Target, a Sua5 family C-terminal domain-containing protein from Clostridium sp.: QDKQLRPNAPGMKYIHYAPNASLKIIKGDLNKTIEKINEMVQNYIDAEKKVGIIATDETINNYKKGEVVSIGSRKDLNTIAHNLFYVLRTFDEKNVDLILSEAFEEKDMGVAIMNRLKKSAGYDIINLD

Starting binder, a 63-residue minibinder: MTDQERLETLKAGWALVKERTDLSQEIKNKLYPIVLDRHIANPDISREDFVRIVNAEIAKAAQ

A model of the two together, with the target as the first chain:
């Protein structure tokens, strides 16, 4: 059985934070991503699953079903990076069965955001190209 | 520390990397995740301390 060796200080234990639920990243054109997430959410709800959605300020109103949380604004990726931990903990508190996430452009700050998000998802990515 | 102060500290760290015109994009792409990971590991870090850590990471990457 694995031992937990992390220090008790809050900031030191979250380098690789993963949510309790499975996280899946939907990557591609934003409109196609929103359409795909809405389809998947309906399918999971039909199967009696509680689904979390990582959206942004710009897209949160495009999702009518599921537990939708904005991670910040696409206009300022610092907000998204800052909110990563909080959003994942929010879905843990909501006891969702799985989380579907929008993706971000892998440029500048987006490289960091996507690197962290991919690790949290165990690299479970649906590419809509 | 307030959430706004944490955000400004992260912005300051990333700005140090972004503003280095002498660094290749390949190096910057390695640094951006490191800066984020350092902030996530200690979100209450002072701005002064965070700038020092980020500058040290830049120096290592630039060799």
């Amino acid at each position: 059985q694995d031992k937990q060796l992390r220090p008790n200080a809050p900031g030191m234990k979250y380098i690789h934070y993963a949510p309790n639920a499975s996280l899946k990243i939907i990557k591609g054109d934003l409109n196609k991503t929103i359409e795909k997430i809405n389809e998947m959410v309906q399918n999971y709800i039909d199967a009696e699953k509680k689904v979390g959605i990582i959206a942004t300020d710009e897209t949160i109103n495009n999702y009518k079903k599921g537990e939708v949380v904005s991670i910040g604004s696409r206009k300022d990726l610092n907000t998204i990076a800052h909110n990563l931990f909080y959003v994942l903990r929010t879905f843990d508190e909501k006891n969702v069965d799985l989380i579907l996430s929008e993706a971000f452009e892998e440029k500048d700050m987006g490289v960091a955001i996507m690197n962290r998000l991919k690790k949290s998802a165990g690299y479970d990515i649906i590419n809509l190209d | 520390m307030t959430d706004q102060e944490r955000l400004e500290t992260l912005k300051a760290g990333w700005a140090l990397v972004k503003e280095r015109t002498d660094l290749s994009q390949e190096i910057k792409n390695k640094l951006y995740p490191i800066v984020l990971d350092r902030h996530i590991a200690n979100p209450d870090i002072s701005r002064e301390d965070f700038v020092r850590i980020v500058n040290a990471e830049i120096a290592k990457a630039a060799q």

The site is mostly helical. Binder helix 1 lays R6, L7, K11 and W14 across target N78, T79 and H82, with W14 reaching target M109 and A112 and K11 forming a salt bridge to target D76. On binder helix 2, N29, Y32, P33 and L36 cover target A81, D108, V111, A112 and N115, while I40 and A41 meet target Y14 and I15.

All structures and binding outcomes here are computed, not observed. Each variant changes the best binder so far, called the incumbent.

## Variant 1: positions 40 and 47

I40->M + R47->Q leaves predicted binding about the same. The flexible methionine rests on target F85 and R116 instead of target Y14, apparently an even trade. Binder position 47, on helix 3, has no lasting contact either way.

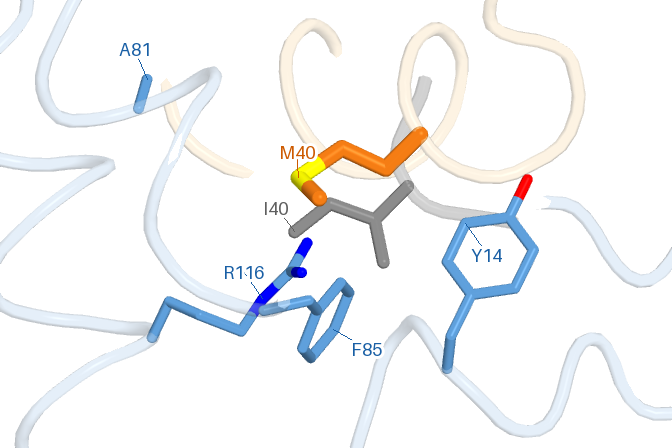
I40->M near target Y14, F85 and R116, with the old side chain gray, the new one orange and target residues blue. The close-ups each come from a single predicted structure, whose polar contacts are dashed; the description keeps to bonds found in a majority of the models.

## Variant 2: positions 37 and 42

D37->L + N42->D is a predicted loss. Leucine lies against target R116, which the aspartate only grazed, and binder loop position 42 stays out of contact. The salt bridge from binder K11 to target D76 disappears. Removing an acid beside an arginine may be costly, but neither change is tested alone.

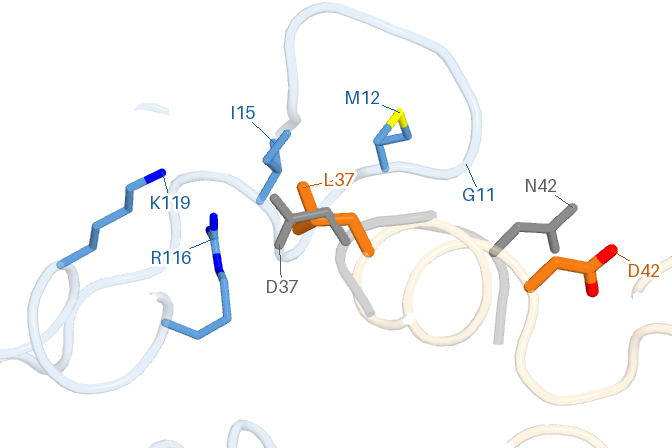
D37->L + N42->D, with target M12, I15, R116 and K119.

## Variant 3: position 36

L36->V is far less likely to bind, by the model. Leucine reaches from helix 2 to target A81 and A112, whereas the valine variant cannot be placed reliably. These small alanines probably leave a space that the shorter valine cannot fill.

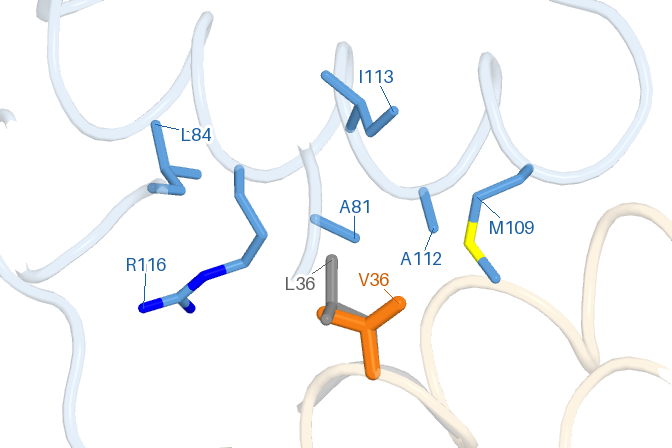
L36->V among target A81, A112 and I113.

## Variant 4: positions 18 and 32

K18->H + Y32->K is predicted to destabilize the complex greatly. In the incumbent, Y32 leans on target D108 and binder K18 just reaches it. The variant has no dependable binding geometry, so its contacts are unknown. Losing the aromatic ring is one possible cause.

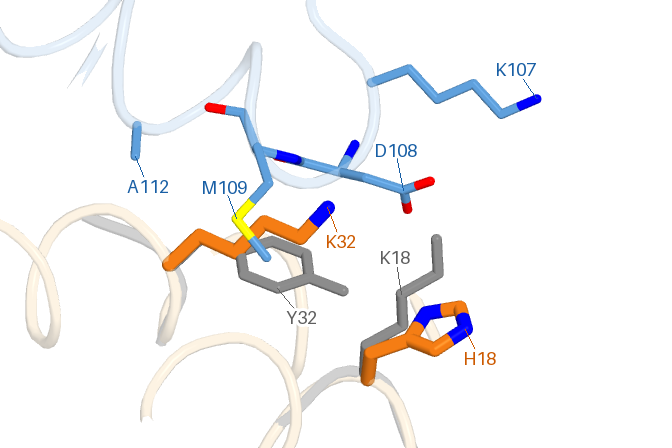
K18->H + Y32->K laid onto the earlier design's pose, near target D108 and M109.

## Variant 5: position 33

P33->I brings a large predicted gain and becomes the incumbent. Isoleucine has the same partners as proline, target V111, A112 and N115. It plausibly covers them better while restoring the backbone NH that proline denies helix 2. Elsewhere, binder W14 exchanges target A112 for I113, and binder Q25 gains a hydrogen bond to target D108.

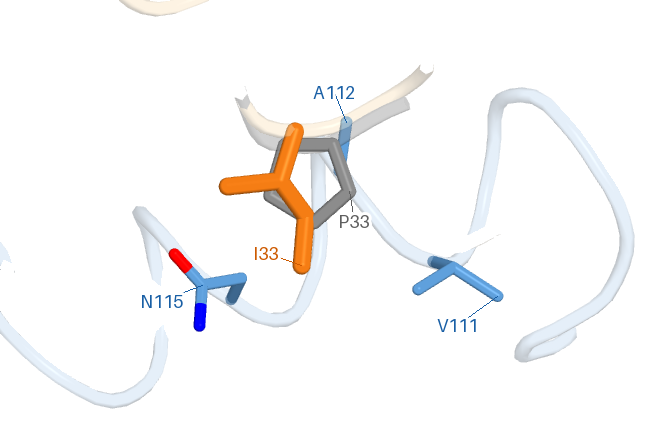
P33->I beside target V111, A112 and N115.

## Variant 6: positions 3 and 41

With D3->S + A41->E, the prediction hardly moves, and the incumbent stays. Binder position 3 skims target H82 before and after. Binder position 41 swaps faint contact with target P10, G11 and I15 for equally faint contact with target G11 and M12.

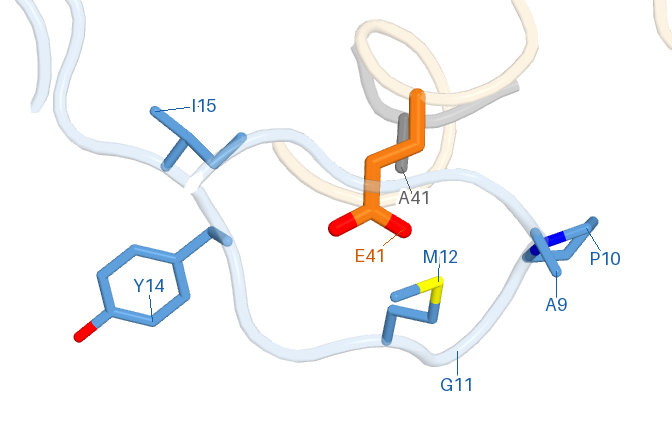
A41->E near target P10, G11, M12 and I15.

## Variant 7: position 29

N29->L is predicted to bind more weakly. This helix 2 position keeps target V111 and adds target D108, and binder D3 and L10 also gain contacts. More contact need not help: a nonpolar leucine may be a poor neighbor for a charged carboxylate.

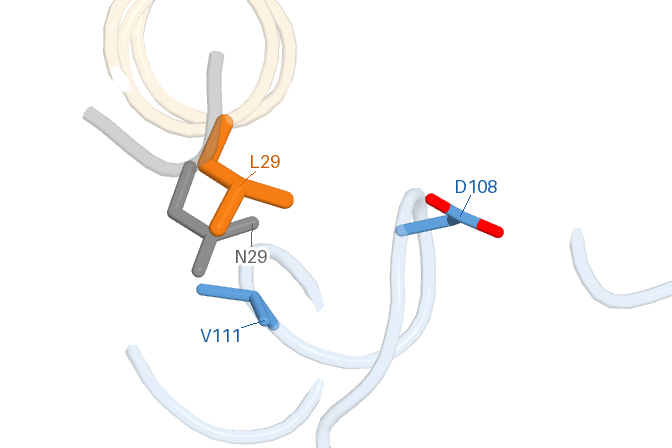
N29->L beside target D108 and V111.

## Variant 8: positions 41 and 42

A41->Q + N42->Y is about level with the incumbent by the score. Glutamine remains peripheral, while tyrosine replaces a glancing contact at target P10 with packing against target L5 and P7. Binder D3 and L10 add contacts too, yet none of this yields a net benefit.

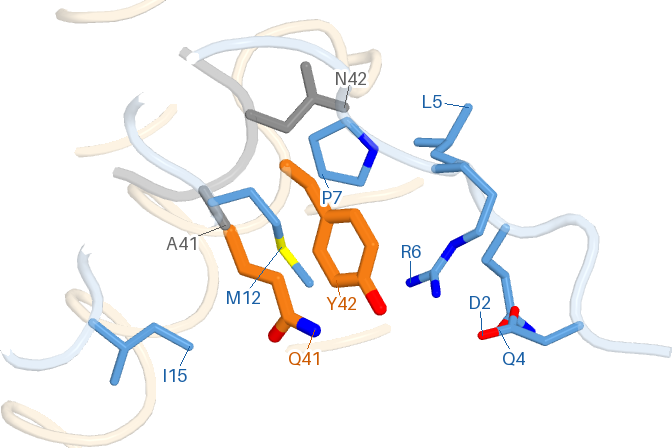
A41->Q + N42->Y, with target L5, P7 and M12.

## Variant 9: positions 40 and 43

I40->T + P43->D gives neither a predicted gain nor a loss. Isoleucine rests against target R116, whereas threonine hydrogen-bonds to it and touches target F85, so a polar contact may stand in for a nonpolar one. Binder loop position 43 has no steady partner in either form.

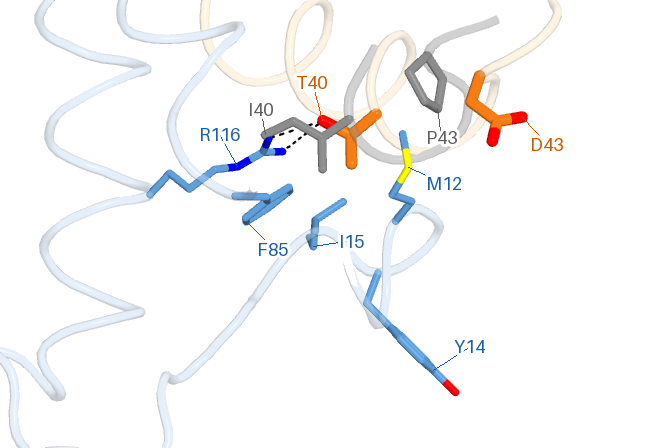
I40->T + P43->D, with target F85 and R116.

## Variant 10: position 41

A41->E alone makes no appreciable predicted difference. Glutamate brushes target M12, K13 and Y17 in place of target P10, G11 and I15. This end of helix 2 seems too loosely engaged for the charge to matter.

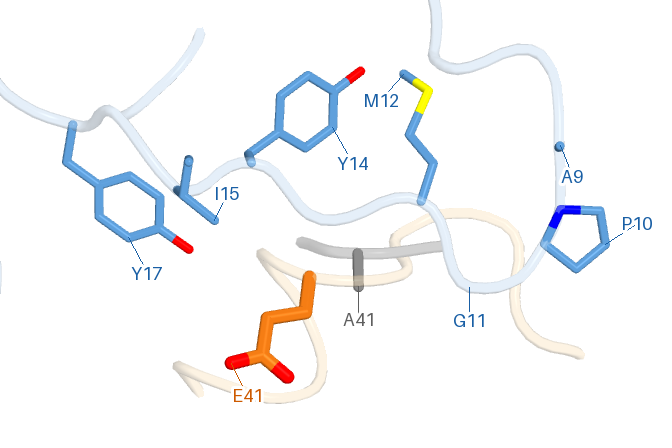
A41->E near target M12, I15 and Y17.

## Variant 11: position 40

I40->N is inferior by the score. Asparagine leaves target R116 for F85. Three more distant links also vanish: binder K11 to target D76, binder W14 to target I113, and binder Q25 to target D108. The cost may lie in this wider loosening.

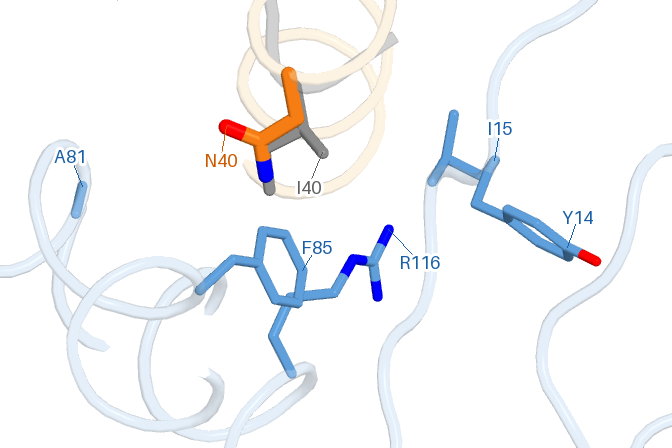
I40->N near target F85 and R116.

## Variant 12: positions 3 and 14

D3->S + W14->F is predicted to bind more tightly, and both changes join P33->I in the incumbent. Serine turns a marginal contact with target H82 into a hydrogen bond. Phenylalanine keeps target A81 and M109 but releases target N78 and I113.

Binder L10 now settles on target A81 and H82, although binder Q25 loses its bond to target D108. The smaller ring may let helix 1 seat better. D3->S brought no evident benefit in variant 6, but W14->F is never tested alone, so the credit belongs to the pair.

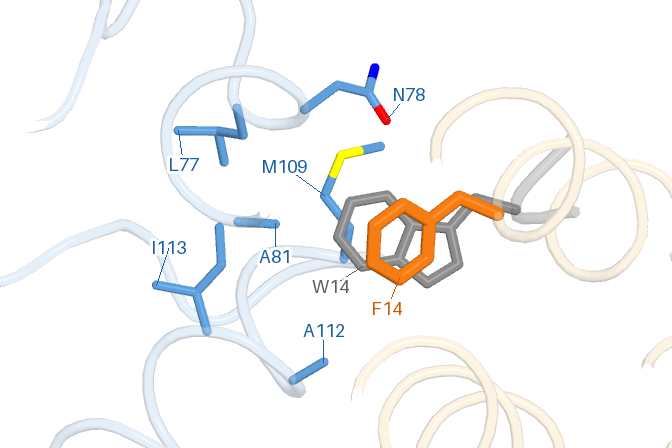
W14->F among target N78, A81, M109 and I113.

## Variant 13: position 32

By the model, Y32->G is less likely to bind. Tyrosine hydrogen-bonds to target D108 and lies across it and target M109, while glycine scarcely reaches target A112. The missing side chain probably explains this, and glycine may also loosen helix 2.

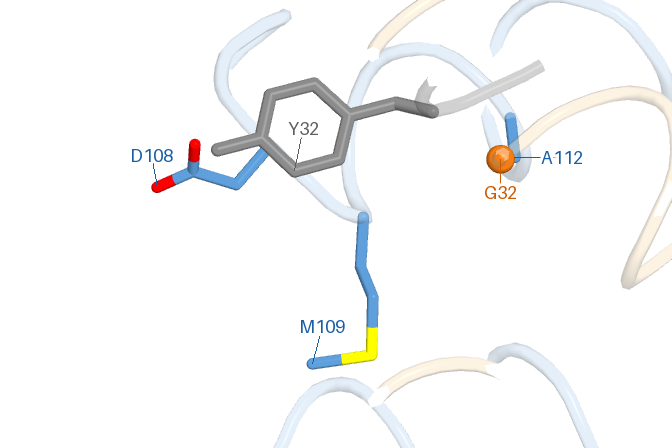
Y32->G beside target D108, M109 and A112.

## Variant 14: positions 3 and 10

S3->R + L10->K produces a large predicted loss. Arginine keeps a hydrogen bond to target H82, now involving backbone, and adds one to target N83. Lysine meets target A81 and H82 as leucine did, but may bury a charge there. Binder L7 loses target T79, and binder L36 loses target A81.

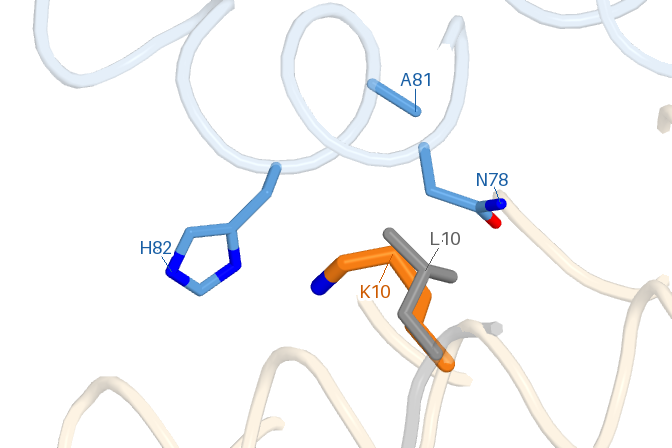
L10->K near target N78, A81 and H82.

## Variant 15: positions 10 and 41

L10->K + A41->L is predicted to bind far more weakly. The new leucine engages target M12 and I15, where alanine only grazed the latter. Lysine again sits on target A81 and H82, and binder L7 and L36 lose the same contacts as in variant 14. The repeat points to the shared lysine, though it does not isolate it.

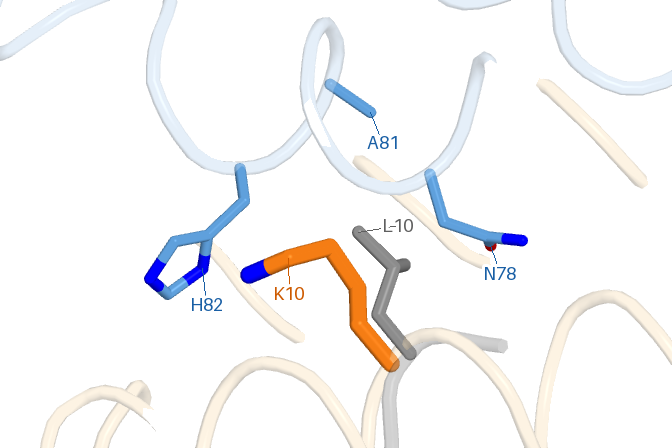
L10->K beside target N78, A81 and H82.

## Variant 16: position 40

I40->N, made on the newer incumbent, is roughly neutral by the model and is not kept. Asparagine gives up target R116 without finding another partner. Binder K18 gains target D108, while binder I33 loses target V111. Set beside variant 11, this suggests that a change's cost depends on the rest of the interface.

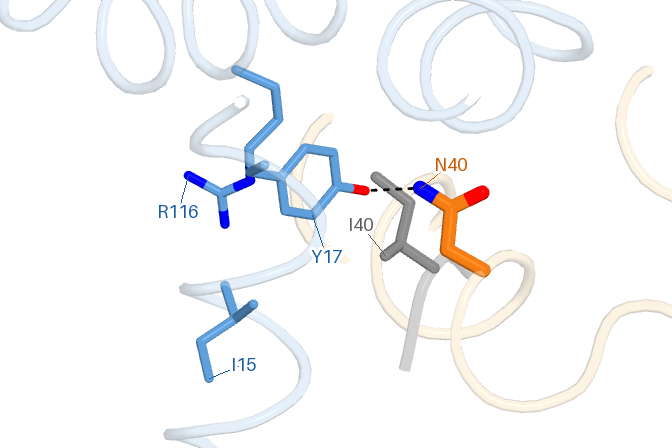
I40->N near target I15, Y17 and R116.

## Variant 17: position 36

L36->I is predicted to destabilize the complex. Isoleucine retains target A81 and A112 and adds target I113, but binder I33 slips off target V111. Like valine, isoleucine branches next to the backbone, so shape seems to matter here as well as size.

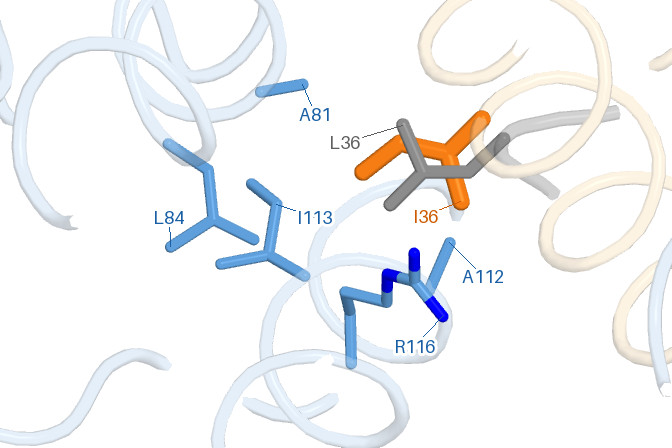
L36->I among target A81, A112 and I113.

## The final design and what the target wants

The overall best is variant 12: MTSQERLETLKAGFALVKERTDLSQEIKNKLYIIVLDRHIANPDISREDFVRIVNAEIAKAAQ

It carries D3->S + W14->F + P33->I. By the model, it is far more likely to bind than the start, and its interface is predicted with confidence.

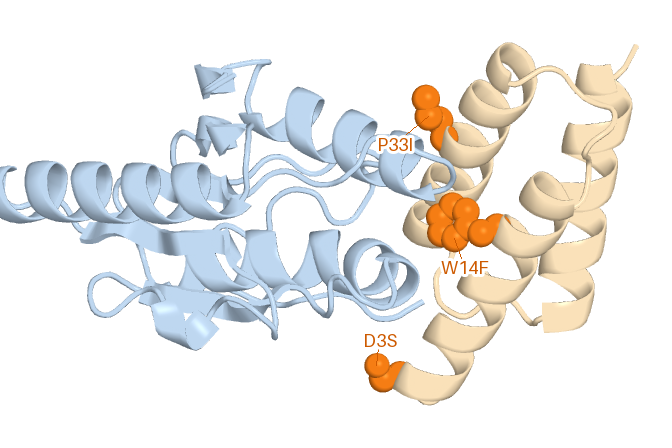
The final complex, with the target pale blue, the binder pale orange and the side chains that differ from the start as orange spheres.

The predictions favor a nonpolar center built from two binder helices. On helix 2, they prefer leucine at 36 against target A81 and A112, isoleucine over proline at 33 against target V111, A112 and N115, and tyrosine at 32 for target D108 and M109. On helix 1, they favor keeping L10 against target A81 and H82, and pairing a hydrogen-bonding serine at 3 with phenylalanine at 14.

Binder positions 40 and 41 appear more tolerant, though asparagine at 40 can carry a cost. The predictions argue against valine or isoleucine at 36, glycine at 32 and leucine at 29. On evidence from paired changes only, they also discourage lysine at 10 or 32, and replacing binder K18 or D37, which in the final model form salt bridges with target D108 and R116.